# Sequence changes in a minibinder against an iron-sulphur cluster biosynthesis protein

The target is an iron-sulphur cluster biosynthesis protein from Thermoactinomycetaceae, or possibly one domain of it.

Target sequence: MEVYVTAEAKRVLLKKKPDSEAVLRVASMDEGCGCSADVWFEMNWDLPQETDVRFPAGEGLIVAVDPRSIPAFAPEVIVDYEKERGTFVLKNKNQIFLNHIYI

Starting binder sequence: SREEERYLEEARRFERENDLQSLAHFLIHVGSSEFLRLLYKEEPDLAVRAFRRYRRVLKRKGFKEVVEEVLAEEQ

The predicted pose of the binder on its target:
Amino acid sequence: MEVYVTAEAKRVLLKKKPDSEAVLRVASMDEGCGCSADVWFEMNWDLPQETDVRFPAGEGLIVAVDPRSIPAFAPEVIVDYEKERGTFVLKNKNQIFLNHIYI
Amino acid sequence: SREEERYLEEARRFERENDLQSLAHFLIHVGSSEFLRLLYKEEPDLAVRAFRRYRRVLKRKGFKEVVEEVLAEEQ
């Protein structure tokens, strides 16, 4: 599994980072009614968890992924930023996992 | 209020985009049971669709009472 943070997303994330120890946690969980659109995705600042898989994104930014979530994201997750709306996007080449993320 | 009207416009935008998960995240971000009740009042079909689909997460994030109340009325 790979994680890519676009240049614009990284720039905005570094401005928003609440402290030096915070990681950007990305996770999925089954919160829906049993179809492919039912997987609940989250992205937010959090404290690092010992069990997370950590992906350095440069300049002190770390993306932490709950290992139980890896099958939902694999093989790649992209963190992007939509400047006109001021929100983040969590996606891969094939689909958007979560659009219009407020953090 | 003007703030509530802006939030309603954003909710309607998510409906136009067919993006209920983003709507659910937005509702959590606004953080107001009062706004969830307003959404049900002004956009009942949209509110019911979002609350049914994301019942568990909305309840976990602090909206149990309003979600259960709205969904009970719609049964």

Nothing here is measured: the structures are predicted, and each effect on binding is a computational judgement of the modelled interface.

1. The starting design is the template for R13L/F26L/Y54P. Binder Arg13 in helix 1 lies against target Arg85, Phe26 in helix 2 against target Tyr102, and Tyr54 in helix 4 against target Trp40. The variant scores far below the template and is dropped. It cannot be placed reliably on the target. Proline probably disrupts helix 4, but its effect cannot be separated from the other changes.

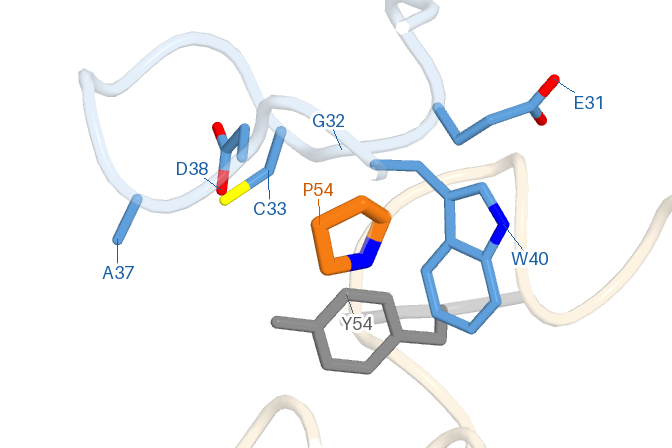
Y54P laid onto the template's pose near target Glu31, Asp38 and Trp40, with the old side chain gray, the new one orange and target residues blue. Each close-up shows one of several predicted models, with close polar atoms joined by dashes; the discussion ignores those that don't recur across predictions.

2. In F14Y/H29Y/E43L, binder Phe14 in helix 1 starts out touching target Arg85, His100 and Tyr102. His29 in helix 2 rests on that same tyrosine, while the binder's loop residue Glu43 has no steady partner. The combination is predicted to stabilize the complex and becomes the template. Tyr14 packs against target His100 and hydrogen-bonds to target Tyr102, which Tyr29 also touches; Leu43 makes no lasting contact. A better fit around the target tyrosine is plausible, though no single change can be credited.

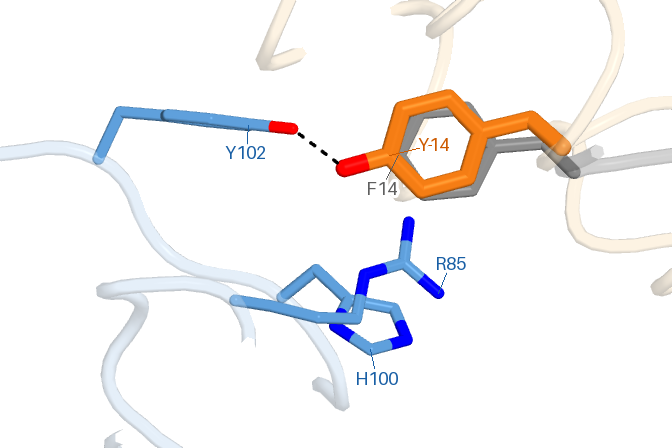
F14Y beside target Arg85, His100 and Tyr102.

3. H25V/Y54L/V57I replaces binder residues that all touch target Trp40. His25, in helix 2, also meets target Glu42 and Leu98 and hydrogen-bonds to the backbone of target Phe41. This set is computed to be strongly unfavorable, so the template stays. No dependable pose emerges, perhaps because branched aliphatic side chains cannot reproduce the fit of the rings around the tryptophan.

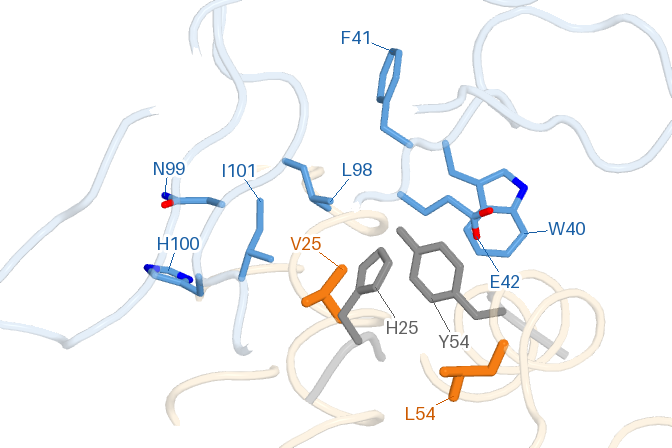
H25V and Y54L with target Trp40, Phe41, Glu42 and Leu98.

4. Q21K alters a helix 2 glutamine that hydrogen-bonds to the target backbone at Val39 and Phe41 and lies against target Trp40 and Leu98. The change is predicted to destabilize the complex and is not kept. Lys21 only grazes this patch, and binder Glu17 and His25 lose contacts too. An amide can both donate and accept hydrogen bonds, which likely suits the exposed backbone better than a lysine that only donates.

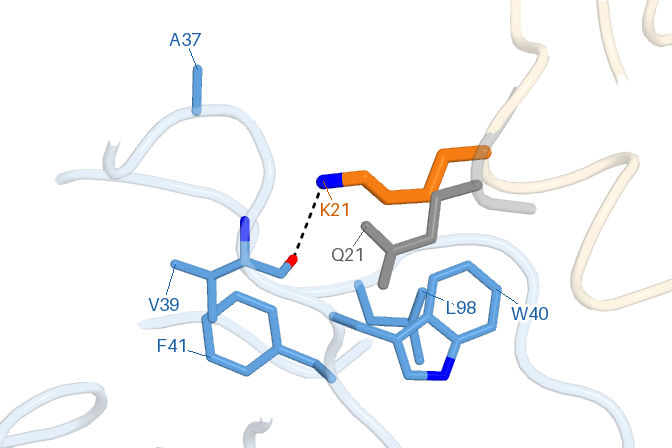
Q21K among target Val39, Trp40, Phe41 and Leu98.

5. H25N removes the binder imidazole that sits among target Trp40, Glu42 and Leu98 and bonds to the target's Phe41 backbone. It scores below the template, which is retained. Asn25 bonds to the backbone of target His100 instead, and the packing is gone. Polarity alone seems not to replace the ring.

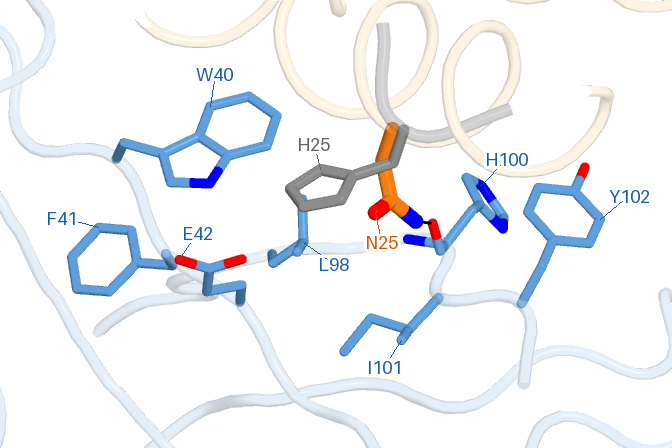
H25N with target Trp40, Phe41, Glu42, Leu98 and His100.

6. Next is D19F/Y29K/R53N. The binder's loop residue Asp19 brushes target Asn99 and His100, Tyr29 leans on target Tyr102, and Arg53 in helix 4 forms a salt bridge with target Asp38. A large destabilization is predicted, and the variant is set aside. With no reliable pose, the cause is uncertain: the lost charge pair, the lost ring and the altered loop could each contribute.

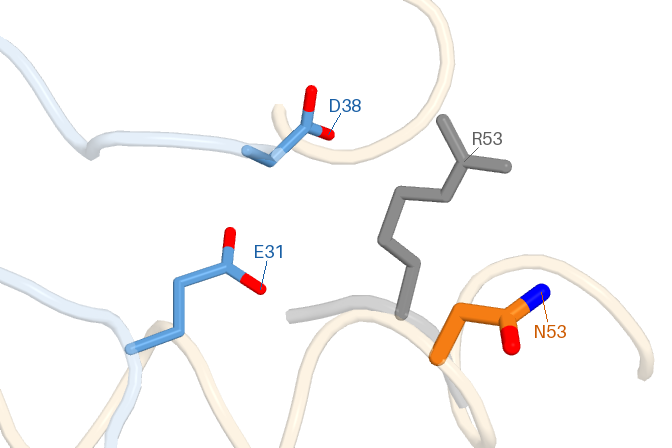
R53N laid onto the template's pose near target Glu31 and Asp38.

7. Y54V shortens the helix 4 side chain that lies against target Trp40. The result scores far below the template and is discarded. Val54 has no steady contact with the target, and binder Lys61 loses its salt bridge to target Glu42. Valine probably lacks the reach, and it is also less suited to a helix.

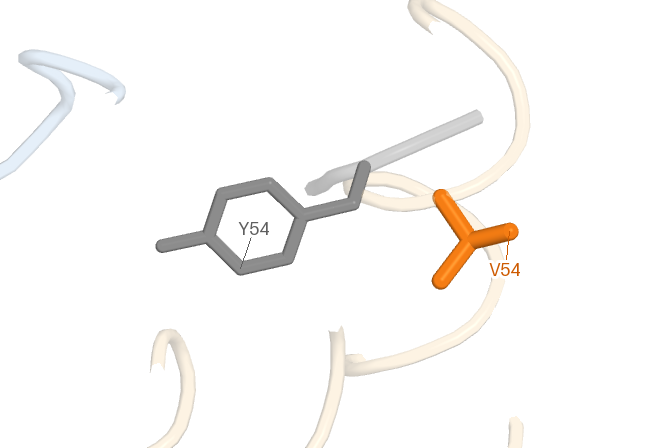
Y54V, with the old binder laid onto the new pose and no target residue near enough to draw.

8. A50V enlarges a helix 4 residue that has no steady target contact. The change is computed to be favorable and is carried forward. Val50 makes no steady contact either, but binder Tyr14 gains packing against target Arg85, while binder Glu17 loses its hydrogen bond to target His100. These contacts do not clearly explain the gain; altered packing within the binder is one possibility.

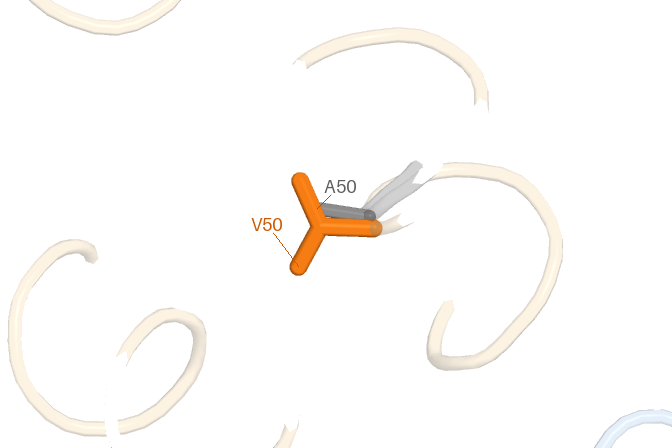
A50V, with no target residue near enough to draw.

9. Y14L replaces a binder tyrosine that now hydrogen-bonds to target Arg85 and Tyr102 and packs against both, as well as target His100. The variant scores above the template and takes its place. Leu14 touches only the histidine, but binder Glu10 gains packing against target Tyr102, and binder Glu17 recovers its bond to target His100. The smaller side chain may let its helix 1 neighbours settle more closely.

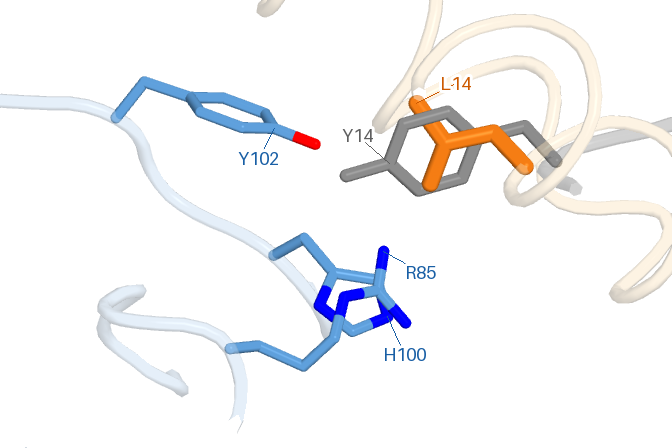
Y14L beside target Arg85, His100 and Tyr102.

10. R60I exchanges a helix 4 arginine that is paired with target Glu42. The predicted effect is about neutral, and the template is unchanged. Ile60 has no steady partner, while binder Arg56 trades a backbone bond at target Gly32 for a salt bridge with target Glu31. Arg60 may be dispensable because binder Lys61 pairs with the same glutamate.

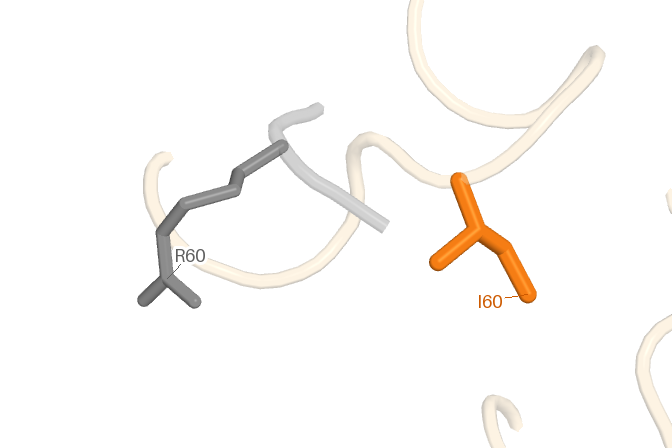
R60I, with the old binder laid onto the new pose and no target residue near enough to draw.

11. D19S changes the binder's loop aspartate, which lightly touches target Asn99 and His100. Serine is computed to be unfavorable and is not adopted. It just reaches the histidine, and binder Ser22 moves its hydrogen bond from the target backbone at His100 to Asn99. The aspartate may help position the start of helix 2, although its slight contacts say little.

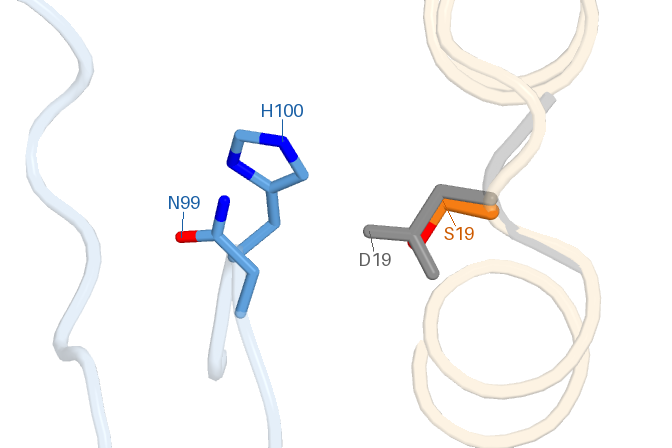
D19S next to target Asn99 and His100.

12. E17L/H25Q/K61R spans helices 1, 2 and 4. Binder Glu17 pairs with target Arg85 and bonds to target His100, His25 sits against the target strand from Trp40 to Glu42, and Lys61 pairs with target Glu42. Together the changes are predicted to destabilize the complex greatly, and none is kept. Arg61 preserves its salt bridge, and Gln25 keeps the histidine's contacts except with target Glu42, but Leu17 only skims target His100. Losing the polar contacts of Glu17 is a likely contributor, though it is not isolated here.

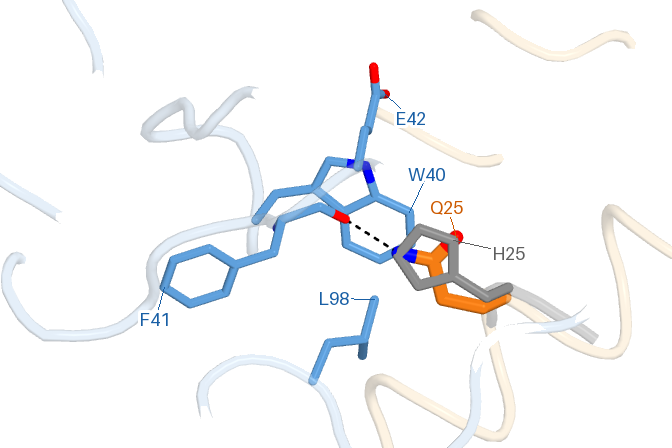
H25Q with target Trp40, Phe41, Glu42 and Leu98.

13. R60Q puts an amide in place of the binder arginine that pairs with target Glu42. It scores about level with the template, which stays. Gln60 brushes target Met29, and binder Arg56 loses its bond to the target's Gly32 backbone. As with isoleucine, the charge here appears to matter little.

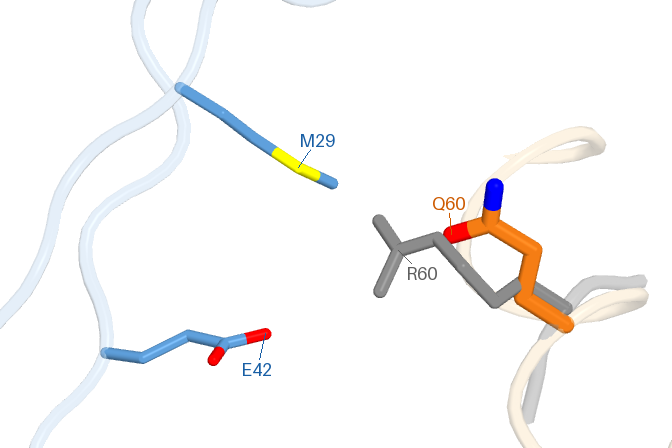
R60Q near target Met29 and Glu42.

14. R13I replaces the helix 1 arginine lying against the like-charged target Arg85. The computed outcome is essentially unchanged, so Arg13 remains. Ile13 hardly reaches the target arginine, and any relief of repulsion may be offset by lost packing.

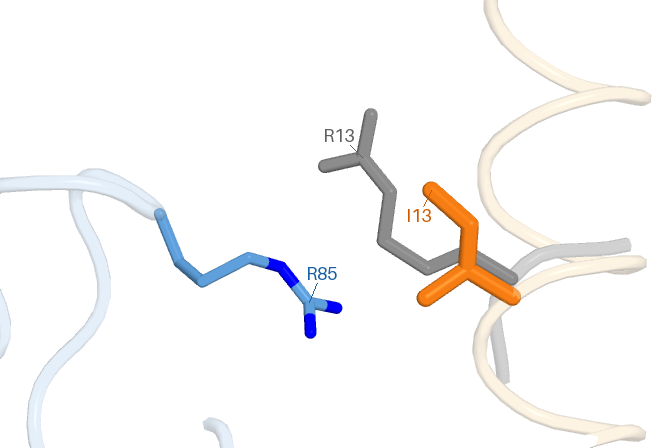
R13I beside target Arg85.

15. A24F introduces a ring where a helix 2 methyl group meets target Trp40. This is computed to be highly unfavorable, and alanine stays. Phe24 still touches the tryptophan, but binder His25 and Ile28 no longer do, and binder Gln21 swaps a backbone bond at target Val39 for one at target Phe97. The extra bulk probably pushes helix 2 out of its close fit.

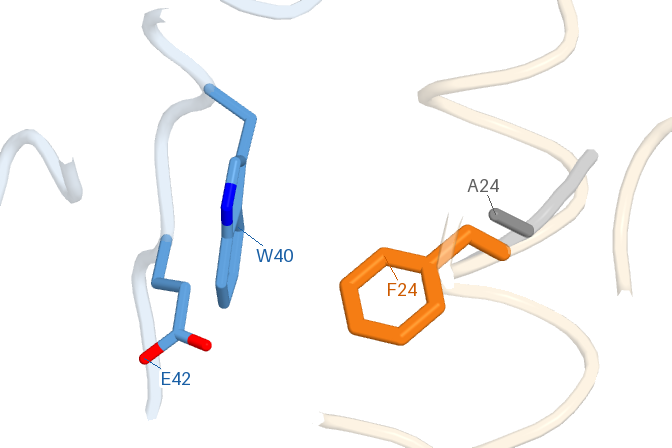
A24F with target Trp40 and Glu42.

16. D19Y places tyrosine at the binder loop position that grazes target Asn99 and His100. It scores far below the template and is dropped. The variant has no trustworthy pose to interpret. Taken with the serine result, this suggests a structural role for aspartate, perhaps capping helix 2.

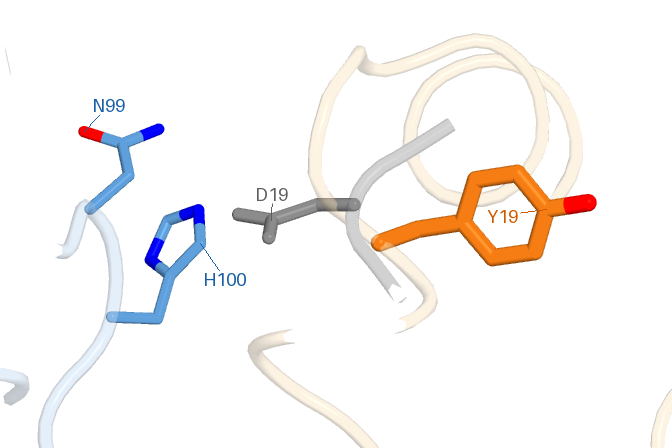
D19Y laid onto the template's pose near target Asn99 and His100.

The best design is variant 9, which carries F14L/H29Y/E43L/A50V relative to the starting binder and scores far above it, with a confidently predicted interface.

Final sequence: SREEERYLEEARRLERENDLQSLAHFLIYVGSSEFLRLLYKELPDLAVRVFRRYRRVLKRKGFKEVVEEVLAEEQ

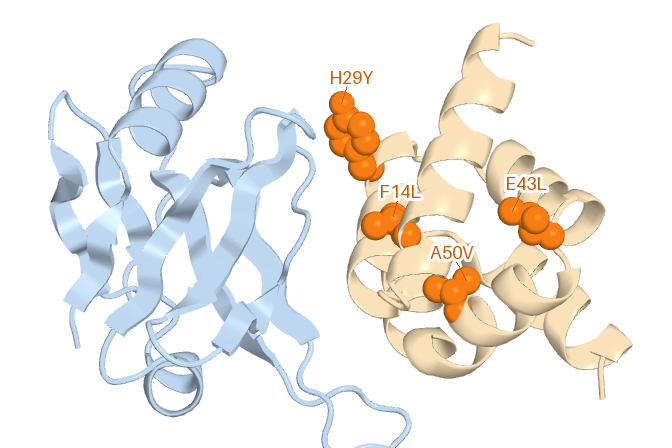
The final complex, with the target pale blue, the binder pale orange and side chains that differ from the start shown as orange spheres.

The predictions favor a binder that closely surrounds target Trp40 and hydrogen-bonds to the backbone beside it. On the binder, that means an amide at Gln21, a small side chain at Ala24, the imidazole of His25 and a long aromatic at Tyr54, with Ile28 and Val57 adding hydrophobic packing. Against the target's His100 and Tyr102, leucine is preferred to tyrosine at binder position 14, while binder Phe26 and Tyr29 supply rings. Valine is favored over alanine at binder position 50, despite making no steady target contact.

Around this core, the modelled charges are complementary: binder Glu10 and Glu17 face target Arg85, Arg53 faces target Asp38, and Lys61 faces target Glu42, although none of these pairs is tested alone. Binder Arg13 and Arg60 tolerate the single replacements tried. The predictions argue against bulk at binder position 24, lysine at 21, shorter side chains at 25 or 54, and replacing Asp19, however peripheral it looks.